A glycine in the loop between two helices marks this site: with no side chain, it leaves its backbone open to a binder. It belongs to the target, a DNA-binding transcriptional regulator from Pseudoxanthomonas with an XRE-family helix-turn-helix domain. The binder is an antibody Fv, numbered sequentially along VH and VL. All structures and binding effects here are computed rather than measured, and may be mistaken.

Target sequence: MVKVSDTLGKRLLQARSASGMTQGELAEAVGITQPSYSALERDISKSTSKIGSLARLLGVDAYWLETGEGAMRRSGLSEALTDYALPPETRRILHSLGKMTERKRKALLELISYSE

Starting design: VH: EVQLQESGPSLVKPSQTLSLTCSVTGDSITNYANSWIRKFPGNKLEYMGYINQNGITYYHPSLKSRISITRDTSKNQYYLQLNSVTTEDTATYYCASNGSGVWGAGTTVTVSS VL: DIVLTQSPATLSVTPGDSVSLSCRASQSVEFELHWYQQKSHESPRLLIKYANILESGIPSRFSGSGSGTDFTLSINSVETEDFGMYFCQQSQERPHTFGGGTKLEIK

The two are predicted to dock like this:
């Protein structure tokens, strides 16, 4: 079925439904009131400064959550790329590895070991 | 299409452990919270608990001391273990995938001497 | 625990009738109320999620309304395949709870 509209609130509802968390639990964990969180799901509030925290708690990709673009859930390499503790250059490398075929990834790893 | 199928014993003796398996096809169990629900004689439904996509569990408070929900992502299966059963645990047990709205067919478990 | 009270317990109708099933919560569940159908010897099937969102693949003769404490499942022009049990379920707070059900049966 083709969606005619897609909103932050709808994506939040989808992610929370899959997670089993209640609105109250999620709101408490990110430090807002449950009514404030409910307003996001109902499209009364259109944005939040808590996208990163919400995505982490709900196990979804933060860019997808905020924009509706990309995959809802990260691959293992994509998950590493969303780790804000990693340097940006390292994050970009890991993201590129995650998009490669297994054959290309193995070839790259051989090349890296060759230079040691 | 997501499909769920319960398997396990149909008869368990009091004080034993009830162990059930939910086999999931059509999608990864890591995409949803995966629940166990039971239906008692008389059509009363009880939400027993779940294991979410990150492996974090929730249990109904009345069952918390006896219940364990676990999973094996490599087999795409998740499991119910209910310790120290009594005749009051006689029910039809369902597995269900949150968010997708899909339930298994259910398996009837009788707890009897 | 949030108690969901469904009424009536049994509803006898003729195919073609339009019917409404009630679910009342003991405290507000906002929009966190879902409706399931279970026919004899079948697994439960989600019909309506979050009070009023029709699940994909469910006929449009089903609809949900309400918020807070009072909810209604409506079936416009009941068909023979609609007979069975109907349950509401809340996910507003834990433990998640179900109503006692309404049996929809042929008159």
């Amino acid at each position: 079925m083709v969606k005619v509209s897609d909103t932050l609130g709808k994506r939040l509802l989808q992610a929370r439904s899959a997670s089993g968390m209640t609105q109250g639990e999620l709101a408490e964990a990110v430090g807002i009131t449950q009514p404030s969180y409910s307003a996001l799901e109902r499209d009364i509030s259109k944005s939040t400064s808590k996208i990163g925290s919400l995505a982490r708690l709900l196990g979804v990709d933060a860019y997808w959550l905020e924009t509706g673009e990309g995959a809802m859930r990260r691959s293992g390499l994509s998950e590493a790329l969303t780790d804000y503790a990693l340097p940006p250059e390292t994050r970009r490398i890991l993201h590129s590895l995650g998009k490669m075929t297994e054959r290309k990834r193995k070839a790259l790893l051989e090349l890296i070991s060759y230079s040691e | 299409e997501v499909q769920l199928q319960e398997s396990g014993p149909s008869l368990v003796k009091p004080s034993q452990t009830l162990s059930l398996t939910c086999s999931v096809t059509g999608d990864s169990i890591t995409n949803y919270a995966n629940s166990w629900i039971r239906k008692f004689p008389g059509n009363k439904l009880e939400y027993m608990g779940y294991i979410n996509q990150n492996g974090i569990t929730y249990y109904h408070p009345s069952l918390k001391s006896r219940i364990s929900i676990t999973r094996d992502t490599s087999k795409n299966q998740y499991y119910l273990q209910l310790n120290s059963v009594t005749t009051e645990d006689t029910a039809t047990y369902y597995c269900a995938s949150n968010g997708s709205g899909v339930w298994g067919a259910g398996t009837t478990v009788t707890v009897s001497s | 625990d949030i108690v969901l009270t469904q009424s009536p317990a049994t509803l006898s109708v003729t195919p073609g009738d339009s019917v409404s099933l009630s679910c009342r919560a003991s405290q507000s569940v906002e929009f966190e109320l879902h409706w399931y159908q279970q026919k004899s010897h079948e697994s439960p099937r989600l019909l309506i999620k979050y009070a009023n969102i029709l699940e994909s693949g469910i006929p449009s003769r089903f609809s949900g309304s309400g918020s807070g404490t009072d909810f209604t499942l409506s079936i416009n022009s009941v068909e023979t395949e609609d007979f069975g049990m109907y349950f509401c379920q809340q996910s507003q707070e834990r433990p998640h709870t179900f109503g006692g059900g309404t049996k929809l049966e042929i008159k």

Residues marked VH or VL are the binder's, and all others are the target's. At the start, VH Tyr50 and VL Arg94 hydrogen-bond to the backbone of that glycine, Gly20. VH also meets Ala18, Ser19, Leu58 and Arg73, while VL meets Leu13, Arg16, Ser17 and Glu25. This design is the first running best, and each variant is built from and compared with the running best.

The first variant changes VH Ala33 to Val in CDR-H1, and predicted affinity falls sharply. The alanine rests against Ser19 while its backbone hydrogen-bonds to that of Ala18. With valine, the complex cannot be modelled reliably. So close an approach of backbones probably leaves little room for a branched side chain.

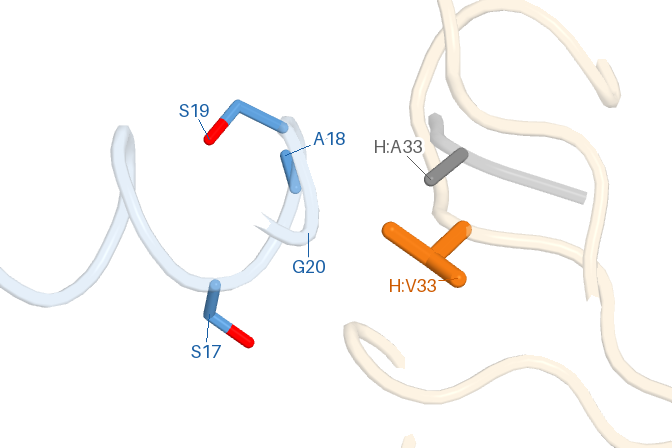
VH Ala33 to Val near Ala18 and Ser19, with the old side chain gray, the new one orange and target residues blue. Each close-up shows one of several predicted models, with close polar atoms joined by dashes; a bond that most other predictions lack is treated as absent in the text.

Combining VH Tyr50 to Gln and VH Gln53 to Glu in CDR-H2 with VL Glu32 to Tyr in CDR-L1 is predicted to be very harmful. The original residues hydrogen-bond to the backbones of Gly20 and Leu58 and form a salt bridge with Arg16, respectively. No dependable binding arrangement emerges, and the blame cannot be divided among the replacements.

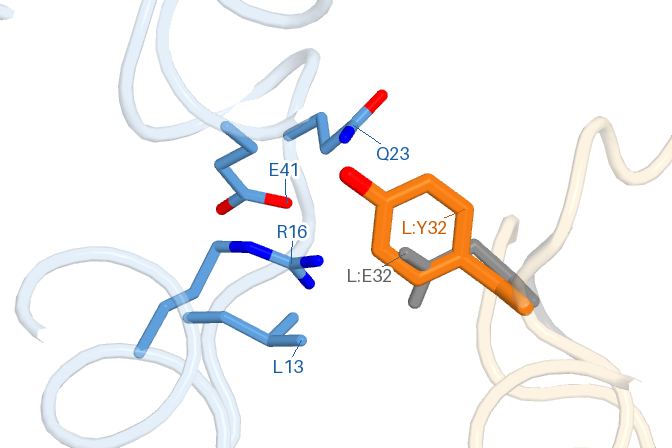
VL Glu32 to Tyr near Arg16 and Glu41, with the variant laid onto the earlier pose.

With VL Glu32 to Gly, VL Tyr50 to Phe in CDR-L2 and VL Gln92 to Val in CDR-L3, predicted binding is much weaker. Glycine cannot pair with Arg16, phenylalanine lacks the hydroxyl that bonds to Ser17, and the glutamine being replaced only grazes Thr22. The modelled complex is again too uncertain to show which matters.

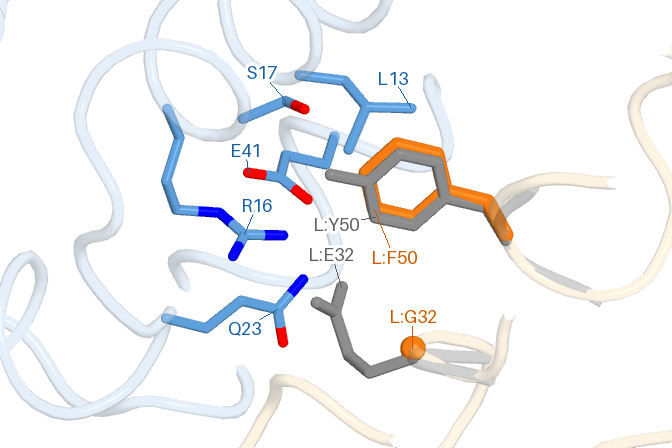
VL Tyr50 to Phe and VL Glu32 to Gly near Arg16 and Ser17, with the variant laid onto the earlier pose.

Predicted affinity is lower for VH Tyr32 to Ile in CDR-H1 together with VL Phe31 to Gln in CDR-L1. Isoleucine sits more firmly against Ala18 than tyrosine does, while glutamine loses the ring's light contact with Arg42. These small shifts do not clearly explain the decline.

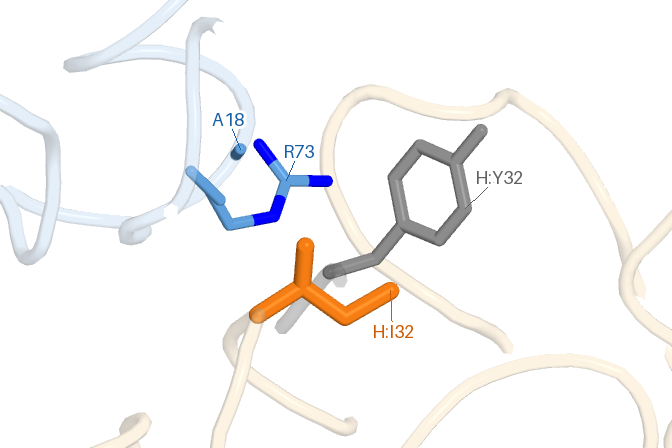
VH Tyr32 to Ile beside Ala18 and Arg73.

VH Gln53 to His, alone, is predicted to be helpful and becomes the running best. Glutamine lies against Ser19 and bonds to the Leu58 backbone. Histidine bonds to the backbones of Ser19 and Leu57 and nestles against Ser19 and Met21. Nearby, VH Tyr32 closes on Ala18 and VH Ala33 eases off Ser19. A rigid ring with polar nitrogens seems to suit this spot, offering both a flat surface and partners for exposed backbone.

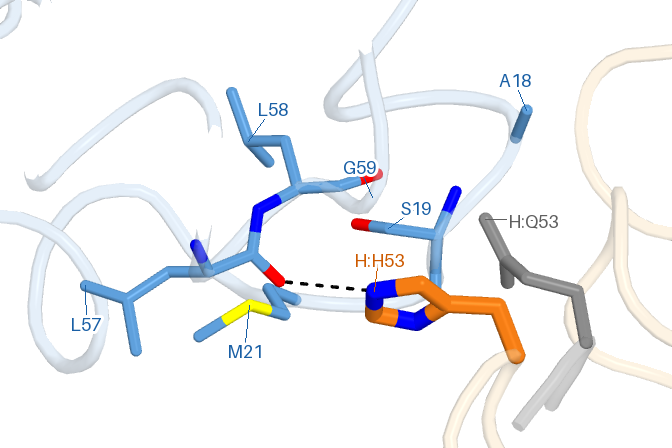
VH Gln53 to His among Ser19, Met21, Leu57 and Leu58.

The next variant joins VH Ala33 to Ser, VH Tyr58 to Phe in CDR-H2 and VL Arg94 to Leu in CDR-L3, and predicted affinity falls steeply. Serine keeps the backbone bond to Ala18 and contacts Ser19. Glu25, however, loses both the tyrosine's hydrogen bond and the arginine's salt bridge. The bonds from VH Tyr50 to Gly20 and VH His53 to Ser19 also go. Leaving the Glu25 carboxylate beside nonpolar groups is a plausible cause, though not an isolated one.

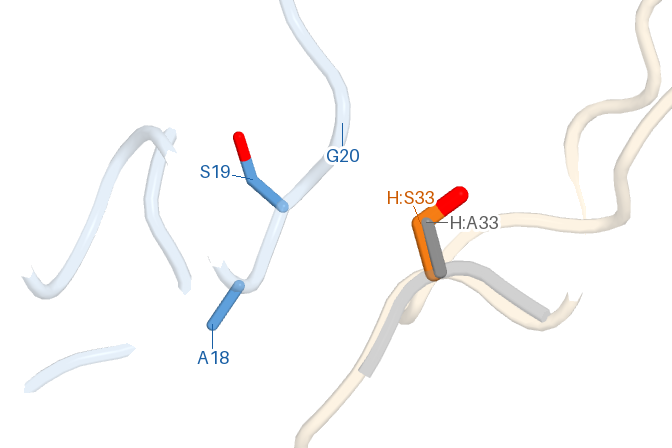
VH Ala33 to Ser next to Ala18, Ser19 and Gly20.

For VH Asn54 to Phe in CDR-H2, VL Tyr50 to Phe and VL Arg94 to Lys together, predicted binding is stronger, and all are carried forward. VH Phe54 covers Gly59, where asparagine makes no lasting contact. VL Phe50 gives up the hydrogen bond to Ser17 but still lies against Leu13 and Ser17, so that hydroxyl appears dispensable. VL Lys94 preserves the Glu25 salt bridge and rests along that residue. Elsewhere, VH Ala33 regains Ser19, VH Asn98 meets Ala18, and VH His53 loses its Ser19 bond. Added nonpolar contact may explain the gain, but the credit belongs to the set.

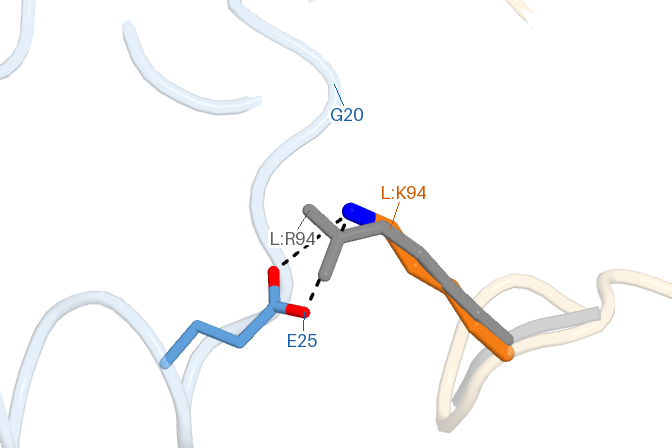
VL Arg94 to Lys near Gly20 and Glu25, with the old binder laid onto the new pose.

VH Asn31 to His, in CDR-H1, leaves predicted affinity about the same and is not kept. Both residues lie against Arg73 and hydrogen-bond to it through their own backbone, which probably makes the side chain less important.

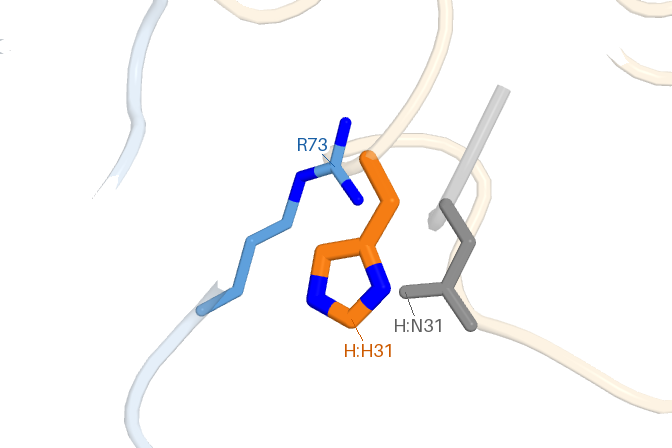
VH Asn31 to His beside Arg73.

VL Gln92 to Glu is predicted to be harmless, with no clear gain, so the running best stands. Where glutamine skims Thr22, glutamate hydrogen-bonds to Gln34, but VL Glu30 loses its own bond to Gln34. The target seems merely to swap partners.

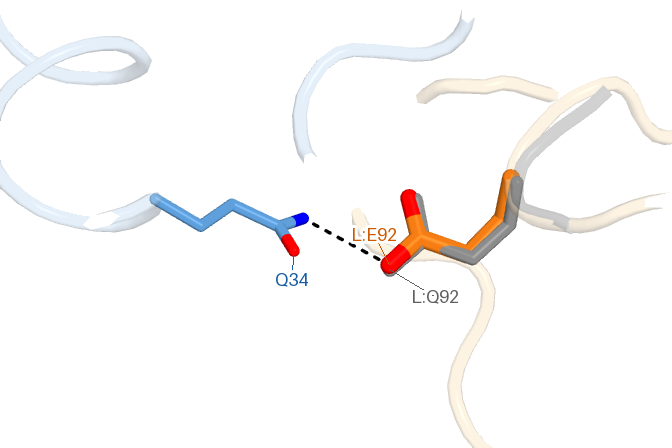
VL Gln92 to Glu near Gln34.

Pairing VH Phe54 to Leu with VL Glu30 to Val in CDR-L1 makes predicted binding weaker. Leucine leaves Gly59 and only brushes Leu57, and valine cannot hydrogen-bond to Gln34. A flat ring may cover a glycine better than a branched chain does, although either loss could be responsible.

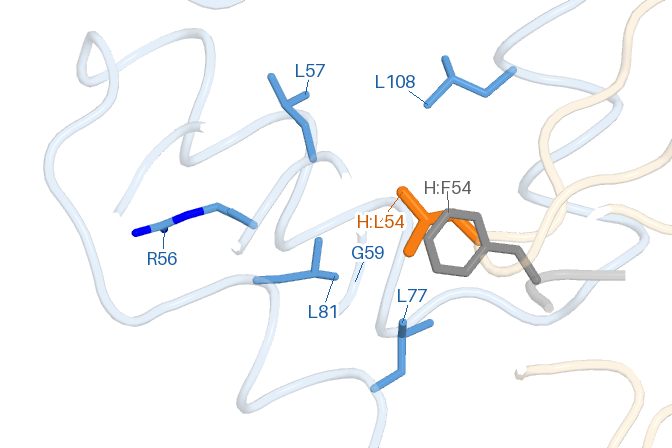
VH Phe54 to Leu near Arg56, Leu57 and Gly59.

Predicted affinity hardly moves with VH Gly99 to Asp in CDR-H3, and the replacement is left behind. Glycine has only slight contact with Ser17 and Ala18, whereas aspartate presses against Ala18 and forms a salt bridge with Arg73. Meanwhile VH His53 loses its bond to the Leu58 backbone and VH Phe54 lifts off Gly59. The gains and losses appear to cancel.

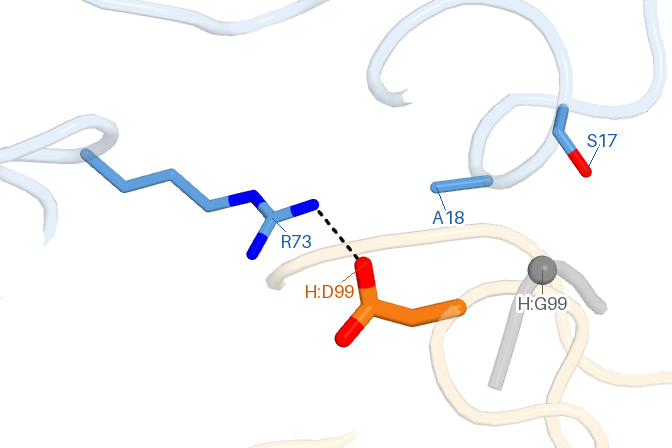
VH Gly99 to Asp with Ser17, Ala18 and Arg73.

When VH Tyr32 to Ser accompanies VL His96 to Phe in CDR-L3, predicted affinity rises, giving a new running best. Serine, like tyrosine, only grazes Ala18. Phenylalanine settles against Thr22, where histidine is only loosely in touch with Gly20 and Thr22. A nonpolar ring suits threonine's methyl group and is the more visible explanation, but neither replacement is tested alone.

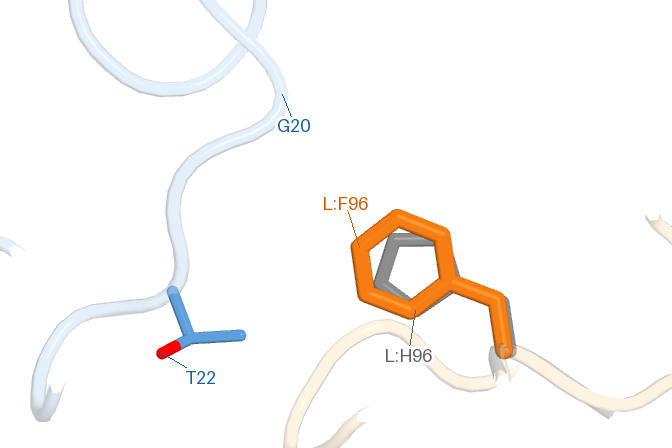
VL His96 to Phe beside Gly20 and Thr22.

A variant with VH Tyr50 to Arg, VL Phe31 to His and VL Ser91 to Asn in CDR-L3 has far lower predicted affinity. Arginine loses the tyrosine's close fit and hydrogen bond at Gly20, merely skirting Ser19, Gly20 and Glu25. VL Lys94 also loses its bond to the Gly20 backbone. Histidine trades ring contact with Arg42 for a hydrogen bond, and asparagine stays peripheral, near Arg16 and Thr22. Releasing Gly20 is the likeliest cause among these changes.

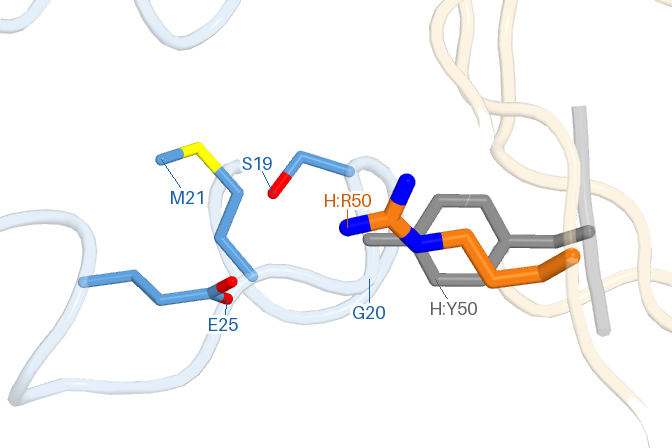
VH Tyr50 to Arg near Ser19, Gly20, Met21 and Glu25.

VL Glu32 to Tyr, now on its own, is predicted to be very harmful. Glutamate pairs with Arg16 but sits close to the like charge of Glu41. Tyrosine removes that repulsion, lies against Leu13 and Gln23, and hydrogen-bonds to Gln23 and Glu41. VH Ser32 also closes on Ala18, while VL Glu30 lets go of Gln34. The new contacts evidently do not make up for what is lost, chiefly the Arg16 salt bridge. This fits both earlier variants that remove the glutamate.

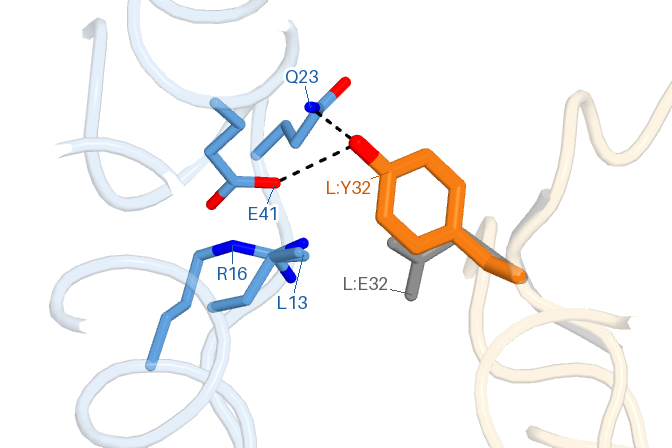
VL Glu32 to Tyr among Leu13, Arg16, Gln23 and Glu41, with the old binder laid onto the new pose.

Predicted affinity falls with VH Ser32 to Asp, VH Gly55 to Leu in CDR-H2 and VL Ser91 to Asn. Aspartate remains at the edge of Ala18, leucine finds no stable contact, and asparagine just reaches Arg16 and Thr22. The cost may be indirect: although VL Glu32 gains contact with Gln23, VL Phe50 leaves Ser17 and VL Lys94 loses its Gly20 bond. That bond disappears in both variants containing VL Asn91, which casts suspicion on it without isolating it.

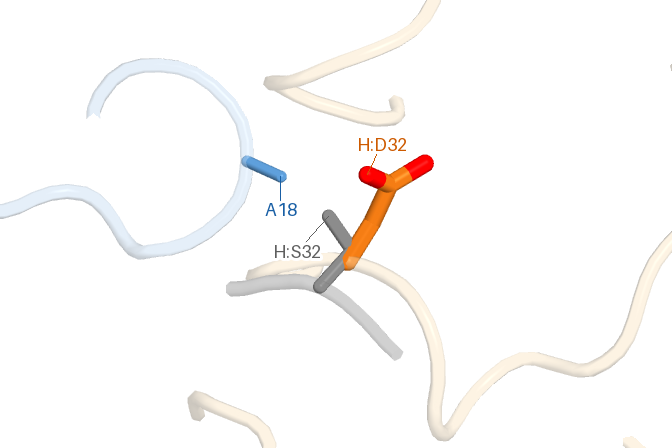
VH Ser32 to Asp beside Ala18.

VL Glu30 to Gly leaves predicted binding essentially unchanged and is not adopted. The hydrogen bond to Gln34 disappears, so it seems to be worth little. The earlier decline with VL Val30 and VH Leu54 therefore more likely reflects the loss of VH Phe54, though valine may behave differently from glycine.

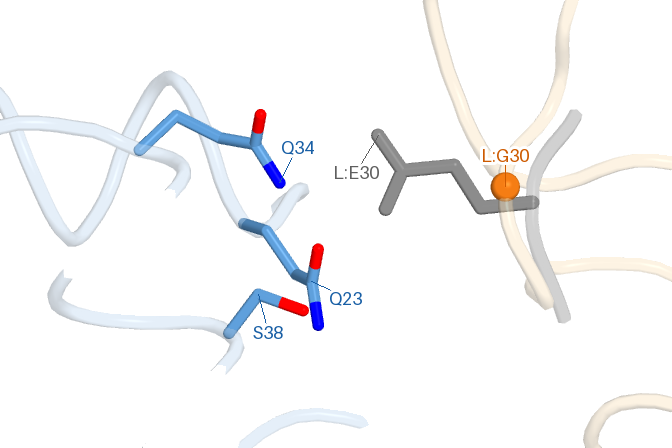
VL Glu30 to Gly near Gln23, Gln34 and Ser38.

With VL Lys94 to Ser, predicted binding is far weaker. Lysine bonds to the Gly20 backbone, lies along Thr22 and Glu25, and forms a salt bridge with Glu25. Serine, short and uncharged, scarcely reaches Glu25. Together with the arginine and leucine results, this suggests that the position needs both length and positive charge.

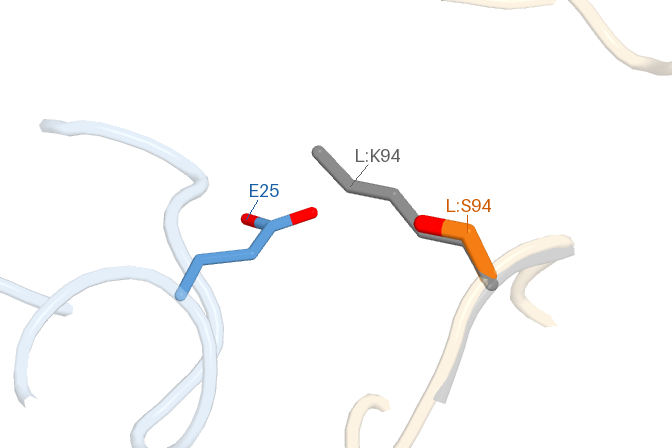
VL Lys94 to Ser near Glu25, with the old binder laid onto the new pose.

The best design overall carries VH Tyr32 to Ser, VH Gln53 to His, VH Asn54 to Phe, VL Tyr50 to Phe, VL Arg94 to Lys and VL His96 to Phe. Its predicted binding is much stronger than that of the start, and its interface is modelled with confidence.

Final design: VH: EVQLQESGPSLVKPSQTLSLTCSVTGDSITNSANSWIRKFPGNKLEYMGYINHFGITYYHPSLKSRISITRDTSKNQYYLQLNSVTTEDTATYYCASNGSGVWGAGTTVTVSS VL: DIVLTQSPATLSVTPGDSVSLSCRASQSVEFELHWYQQKSHESPRLLIKFANILESGIPSRFSGSGSGTDFTLSINSVETEDFGMYFCQQSQEKPFTFGGGTKLEIK

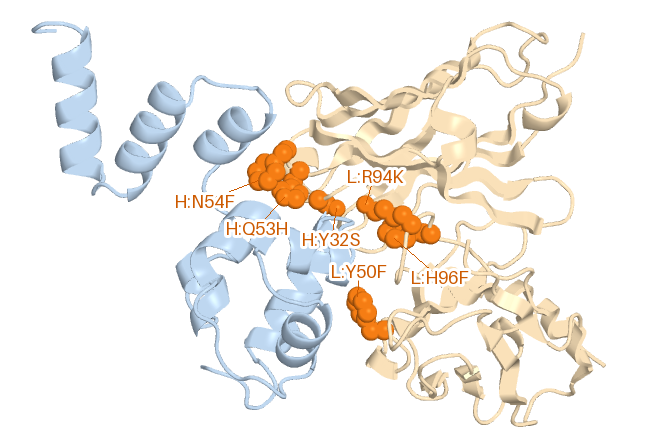
The whole final complex, with the target pale blue, the binder pale orange and side chains that differ from the start as orange spheres.

The predictions favor a binder that holds the backbone from Ala18 to Gly20 and meets the charges on either side. The clearest needs are an acidic residue at VL position 32 for Arg16, a long basic one at VL position 94 for Glu25 and Gly20, and a small one at VH position 33, where the backbones meet. Histidine at VH position 53 suits the backbone around Leu57 and Leu58. With support only from combined replacements, the predictions also favor keeping VH Tyr50 on Gly20 and placing phenylalanines at VH position 54 over Leu57 and Gly59, VL position 96 against Thr22, and VL position 50 against Leu13 and Ser17.

VH positions 31 and 99 and VL positions 30 and 92 each tolerate a replacement, but new bonds to Gln34 or Arg73 bring no net predicted gain. The changes to avoid are branching at VH position 33, anything that loosens the hold on Gly20, and giving up the salt bridge to Arg16 or Glu25, even in exchange for other contacts.